Designing a nanobody against fumarase D

This largely helical site on fumarase D, from Enterobacterales, posed a mixed chemical problem. Hydrophobic side chains lay among charged ones, mostly acidic, so a binder had to cover nonpolar surface without burying charges unpaired. All structures and binding changes here came from structure prediction, and none was measured.

Target sequence: MYSKESDELYDEMCRVVGDMVFTLHDFGVESKQMVIADALRTALASNNPERSELLVKAMEAAAKVLDR

Starting nanobody: EVQLVESGGRLVRTGGSLRLSCAASGYTSIYAVMGWFRQAPGKEREVVAAITLFYVVTWYADSVKGRFTISRDNAKNTVYLQMNSLKPEDTAVYYCARADGRVNILYFYEAVDYWGQGTQVTVSS

Predicted structure:
């Protein structure tokens, strides 16, 4: 079963992980699975008010997927 | 116009602590990067620490890793450099810097679009 909201969340998760991977690489950090998950959790803890609800949900969901 | 205003530089003793502040305006990119450079007399300006503003990924020069912490106050659009366990070799003019775009740390100096005027940090024996 598909929904427009589910597709939007998945697309945002892909964008967020890609952004994080390139950001980590720009700063000379290996983008291993657990490193990406830790970075997402660290960013979430900052509670940046400029983040959309969709972005926050995508960051949370991506961190869960990568934190196995 | 964008301006970067540093504050907090002063004379401190070896082993002391100091916090530098950099107030910034005019951000439009989720990829914006801010950081601190320093320049000691007779030496080239070197990057000390950097932070990505949206994803909060940080970087530190090896010479300061474990002693310095860069952070951001999202509400005030201000970046801080907490400097602990200061040594005489940390003596320098410290410059706040911004790049409004994606930045590889090795080329951060070249990507800077705004510099602060600098704040003097002096660490005495």
């Amino acid at each position: 079963m598909y929904s427009k909201e589910s597709d939007e969340l998945y697309d945002e998760m892909c964008r967020v992980v890609g952004d994080m991977v390139f950001t980590l690489h720009d700063f000379g950090v290996e983008s291993k699975q657990m490193v990406i998950a830790d970075a997402l959790r660290t960013a979430l803890a900052s509670n940046n008010p400029e983040r959309s609800e969709l972005l926050v949900k995508a960051m949370e969901a991506a961190a869960k997927v990568l934190d196995r | 116009e964008v301006q970067l205003v540093e504050s907090g530089g002063r004379l401190v003793r070896t082993g002391g602590s100091l916090r530098l502040s950099c107030a910034a305006s005019g951000y439009t990119s989720i990829y914006a990067v801010m950081g601190w450079f320093r320049q000691a007399p007779g030496k080239e300006r070197e990057v000390v620490a950097a932070i990505t503003l949206f994803y909060v990924v940080t970087w530190y020069a090896d010479s300061v890793k474990g002693r310095f912490t860069i952070s951001r106050d999202n509400a005030k659009n201000t970046v801080y450099l907490q400097m602990n366990s200061l040594k005489p070799e940390d003596t320098a003019v410290y410059y706040c810097a911004r790049a409004d775009g994606r930045v590889n740390i090795l080329y951060f100096y070249e990507a800077v679009d705004y510099w602060g005027q600098g704040t003097q940090v002096t660490v005495s024996s």

Numbering runs sequentially along each chain and follows no antibody scheme. Initially, the binder's CDR2 spanned the site from target Phe27 to Leu55, while CDR1 met target Asp19 and CDR3 met target Asp26 and Phe27. Each mutant was made from, and compared with, the parent, meaning the best design so far.

1. Introduced into the parent, V103A produced no net change in predicted binding. Valine and alanine alike only grazed target Asp26 and Phe27 from CDR3, so there was apparently little to lose. Binder Arg102 gained a hydrogen bond to target Thr23, but the edit was not kept.

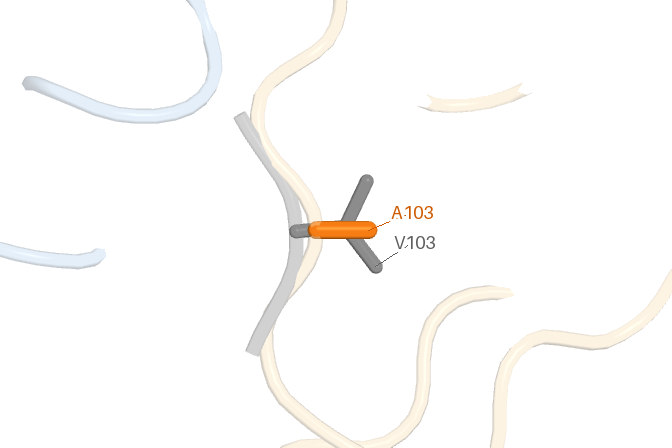
V103A, with the old side chain gray and the new one orange; target residues, blue in other close-ups, were too distant to draw. Here and below, any dashes link polar atoms that lie close in one sampled model; some don't hold up in repeat predictions, and the text doesn't count them.

2. The Y55H+N104G+I105P mutant lost much of its predicted affinity and could not be placed reliably. In the parent, Tyr55 hydrogen-bonded to target Asp19 and lay against Met20, Asn104 brushed target Asp26, and Ile105 shared a backbone hydrogen bond with that aspartate. Histidine has less reach than tyrosine and proline lacks an amide hydrogen, but the blame could not be apportioned.

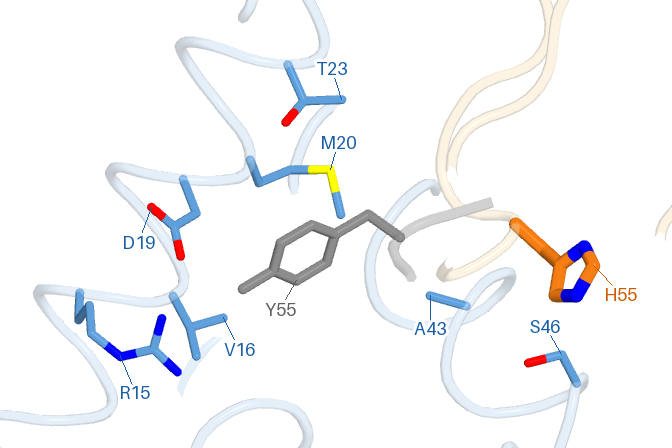
Y55H laid onto the parent's pose, near target residues including Asp19, Met20 and Thr23.

3. Predicted affinity after I30R improved. The CDR1 isoleucine had hardly reached target Asp19, whereas arginine formed salt bridges with target Glu12 and Asp19. These presumably outweighed repulsion from target Arg15, against which it lay. Binder framework Arg72 also paired with target Glu50, and this mutant became the parent.

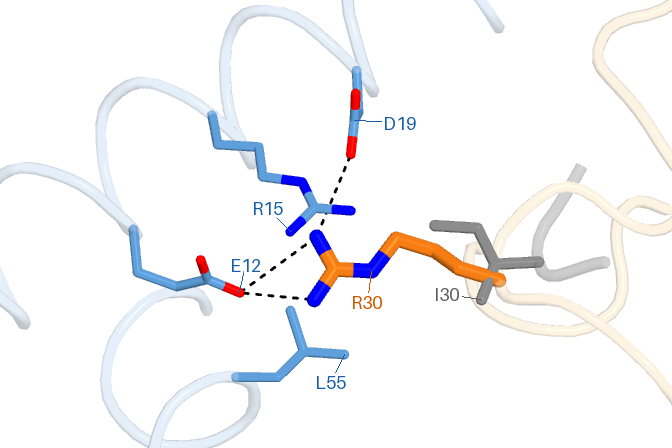
I30R with target Glu12, Arg15, Asp19 and Leu55.

4. My reading of the prediction was that Y31A+V57P+V103Y greatly weakened binding. No dependable pose emerged. Alanine removed binder Tyr31's hydrogen bonds to target Arg15 and Asp19, and proline may have distorted CDR2 where Val57 covered target Thr23, Leu24 and Phe27. The bulkier CDR3 residue could also have contributed.

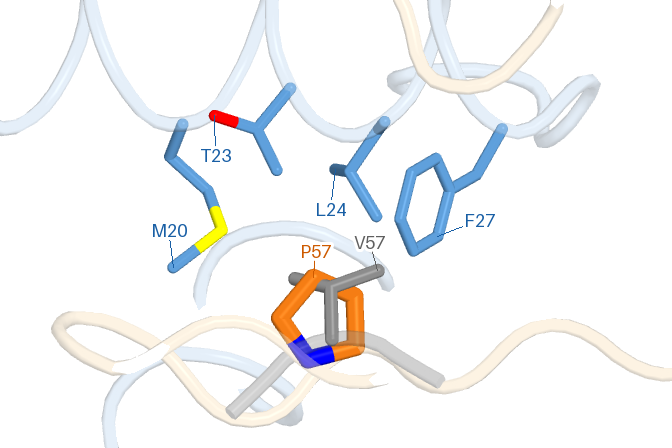
V57P laid onto the parent's pose, with target Met20, Thr23, Leu24 and Phe27.

5. Given Y31H+T52S+V56G, the mutant was expected to fall short of the parent in binding. All three binder side chains shrank: His31 lost the tyrosine's hydrogen bonds, Ser52 drew back from target Thr23 and Phe27, and Gly56 gave up target Ala43. This mutant alone could not say which loss mattered.

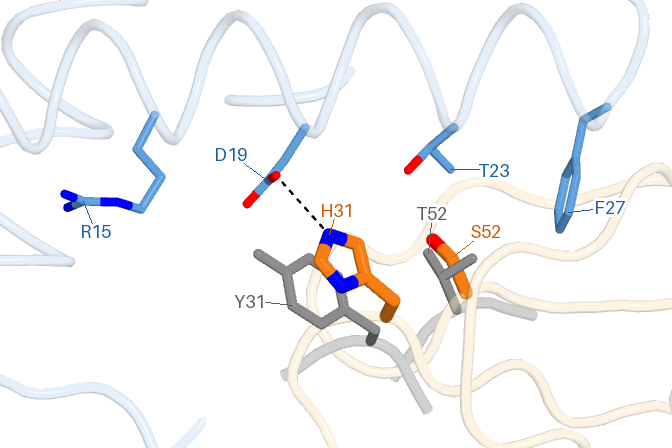
Y31H and T52S with target Arg15, Asp19, Thr23 and Phe27.

6. Introduced into the parent, T52S+A99S+V103A produced a gain in predicted binding and was carried forward. None of the new side chains made substantial contact, and binder Tyr31 lost its hydrogen bond to target Asp19. However, binder Thr28, Val33 and Asn104 settled against target Glu50, Phe27 and Asp26, respectively, suggesting that the loops had seated better.

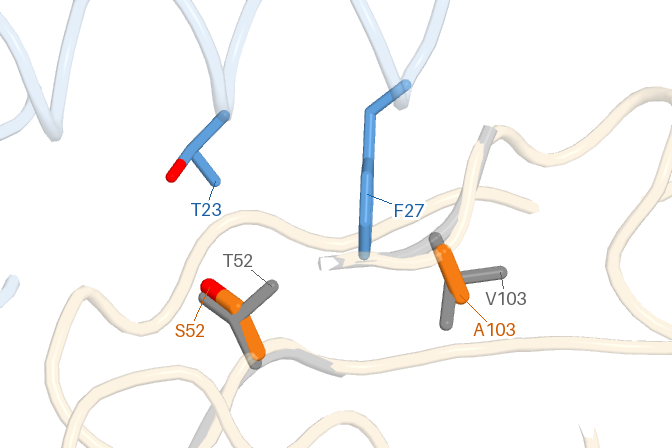
T52S and V103A with target Thr23 and Phe27.

7. The Y31N+T58I+L106R+V112A mutant gained predicted affinity and became the parent. Binder Asn31 gave up the tyrosine's hydrogen bond to target Arg15 and most of its contact with Asp19. Binder position 58 still only skimmed target Phe27, and CDR3 positions 106 and 112 made no lasting contact. The contacts did not explain the gain.

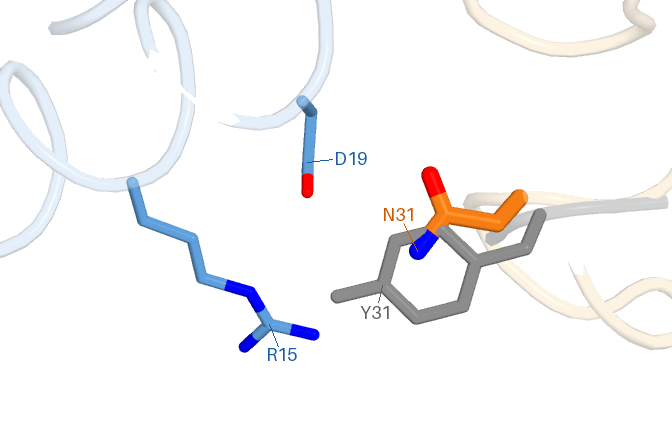
Y31N with target Arg15 and Asp19.

8. Modelled affinity after T28A was essentially unchanged, and the parent stayed. The CDR1 threonine had hydrogen-bonded to target Glu50, in a loop, which alanine scarcely reached. That bond may have been worth little in competition with water, or was offset by a new backbone hydrogen bond between binder Leu53 and target Asn48.

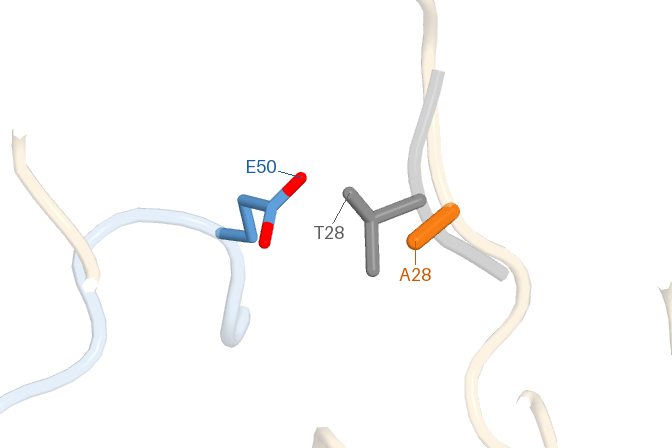
T28A with target Glu50.

9. I took the prediction to mean that V56G weakened binding severely. The CDR2 valine had rested on target Ala43, and glycine left that small hydrophobic surface without its partner. Binder Thr28 also lost target Glu50, so the added flexibility may have disturbed more than one contact.

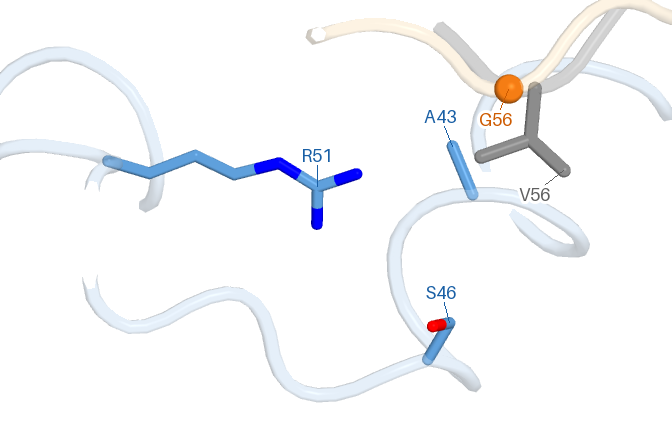
V56G with target Ala43, Ser46 and Arg51.

10. Given A32S+G101R+Y109D, the mutant was expected to bind about as well as the parent, and it was not kept. None of these CDR1 and CDR3 positions held a steady contact before or after, which probably explained why even new charges were tolerated.

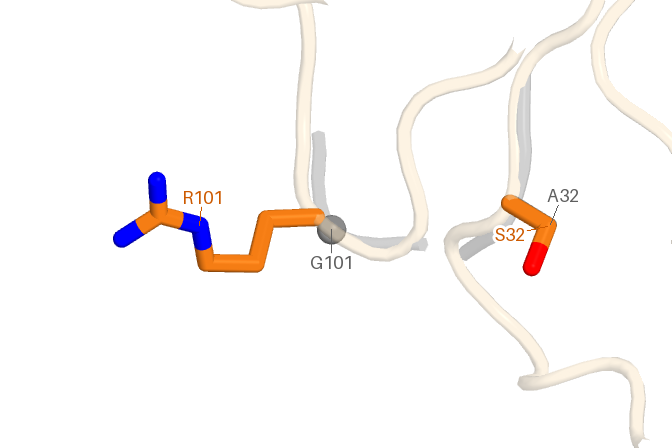
A32S and G101R, with no target residue near enough to draw.

11. Introduced into the parent, R30G+L53I+N104D+I105L produced a large loss in predicted binding, with no reliable pose. Glycine removed binder Arg30's salt bridges, and binder Asp104 would have set a negative charge beside target Asp26. Both were plausible causes, though the two conservative swaps could not be cleared.

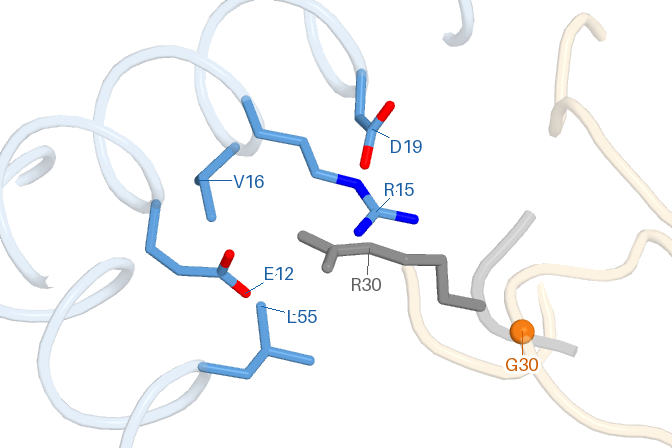
R30G laid onto the parent's pose, near target residues including Glu12, Arg15 and Asp19.

12. The N31H+Y55G+I58T+A103V mutant lost a great deal of predicted affinity and adopted a different pose. Binder Tyr55 had lain against target Asp19, Met20 and Met59, whereas glycine offered only a backbone hydrogen bond to Asp19. Binder His31 made no steady contact, while Thr58 now brushed target Asn48 and Val103 met target Phe22. I suspected the missing ring, although that edit was not isolated.

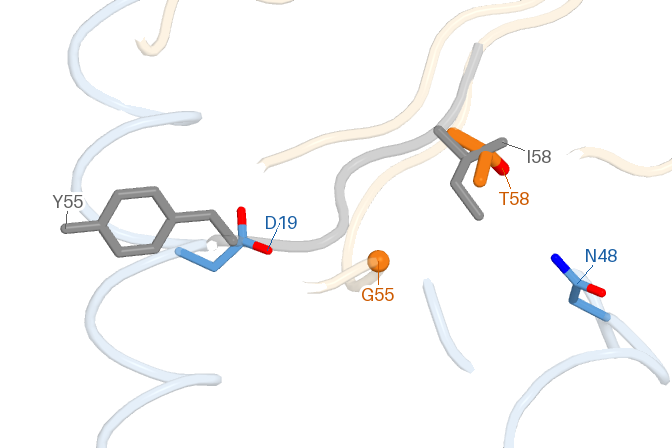
Y55G and I58T with target Asp19 and Asn48, the parent laid onto the new pose.

13. Computed affinity after N31H+V56G+S99A was sharply reduced. Contacts at binder positions 31 and 99 hardly changed, but Gly56 again lost target Ala43, and binder Thr28 and Phe54 came away from target Glu50. Since V56G alone had been similarly damaging, it probably sufficed here.

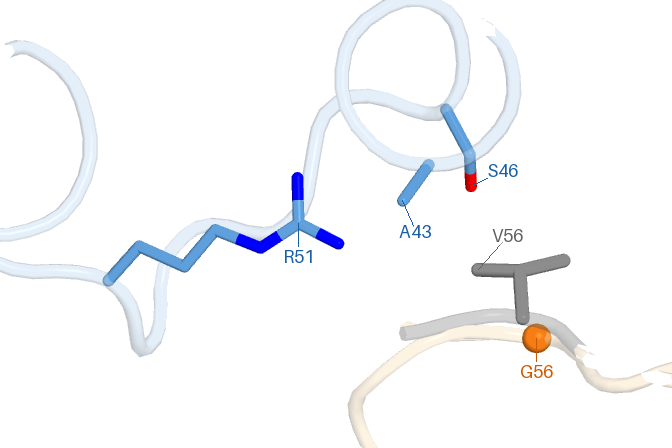
V56G beside target Ala43, Ser46 and Arg51.

14. Judging from the model, R30S greatly weakened binding. Serine, short and neutral, could not replace the salt bridges to target Glu12 and Asp19. Binder Thr28 also let go of target Glu50, and closer contact between binder Ser52 and target Phe27 evidently did not compensate.

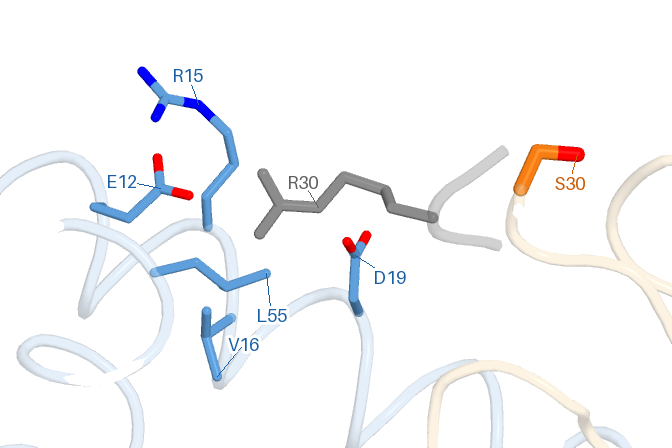
R30S near target residues including Glu12, Arg15 and Asp19.

15. Given N104K, the mutant was expected to roughly equal the parent in binding, and it was not adopted. The CDR3 lysine kept the asparagine's contact with target Asp26, adding a salt bridge to it and a hydrogen bond to target His25. The cost of desolvating and ordering a lysine may have cancelled the benefit.

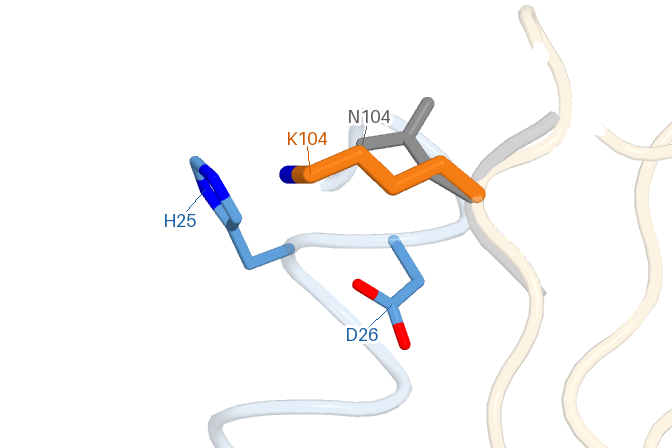
N104K with target His25 and Asp26.

16. Introduced into the parent, R30Q produced a large loss in predicted binding. Glutamine is longer than serine, yet it too found no stable contact, and binder Thr28 again lost target Glu50. Polarity alone seemed insufficient for target Glu12 and Asp19, which apparently called for arginine's charge and reach.

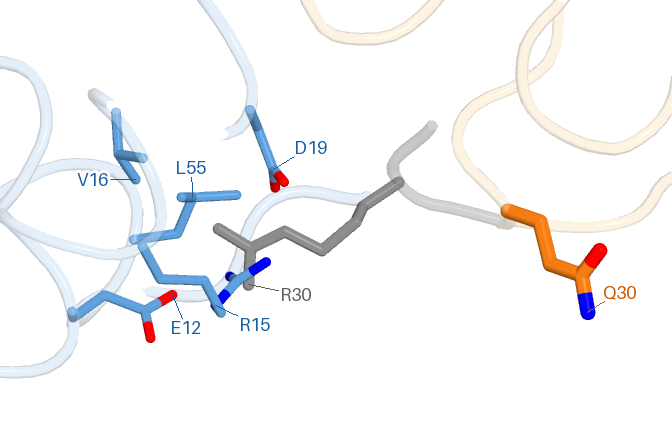
R30Q near target residues including Glu12, Arg15 and Asp19.

The best design was mutant 7, which carried I30R+Y31N+T52S+T58I+A99S+V103A+L106R+V112A. Its interface was modelled with confidence, and it was predicted to bind far better than the starting nanobody.

Final nanobody: EVQLVESGGRLVRTGGSLRLSCAASGYTSRNAVMGWFRQAPGKEREVVAAISLFYVVIWYADSVKGRFTISRDNAKNTVYLQMNSLKPEDTAVYYCARSDGRANIRYFYEAADYWGQGTQVTVSS

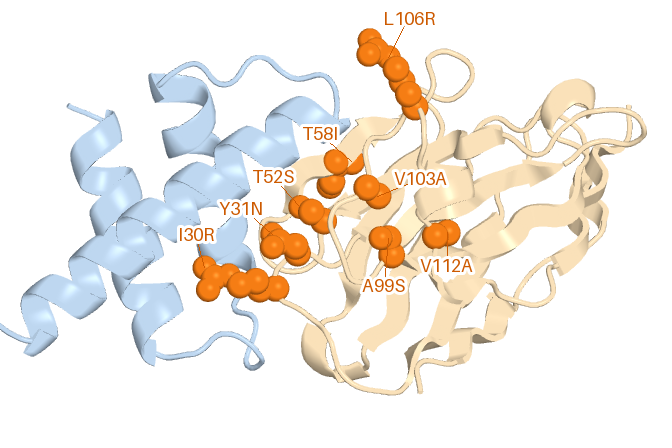
The final complex, with the target pale blue, the binder pale orange and side chains that differ from the start as orange spheres.

For this target, the predictions most clearly favored an arginine at binder position 30, bridging target Glu12 and Asp19, and a compact hydrophobic side chain such as valine at 56, against target Ala43. The best design also kept binder Phe54 against target Glu50, Arg51 and Leu55, and binder Tyr55 against target Asp19, Met20 and Met59. Binder Val33, Ala50, Val57, Trp59 and Ile105 surrounded target Phe27, and binder Arg102 paired with target Asp26. None of these further positions was tested singly.

The predictions disfavored neutral replacements at binder position 30 and glycine at 56, along with combinations that removed Tyr55 or put proline at 57 or 105. They tolerated smaller side chains at 28, 31, 52 and 103, and gave no clear reward for an extra salt bridge from 104.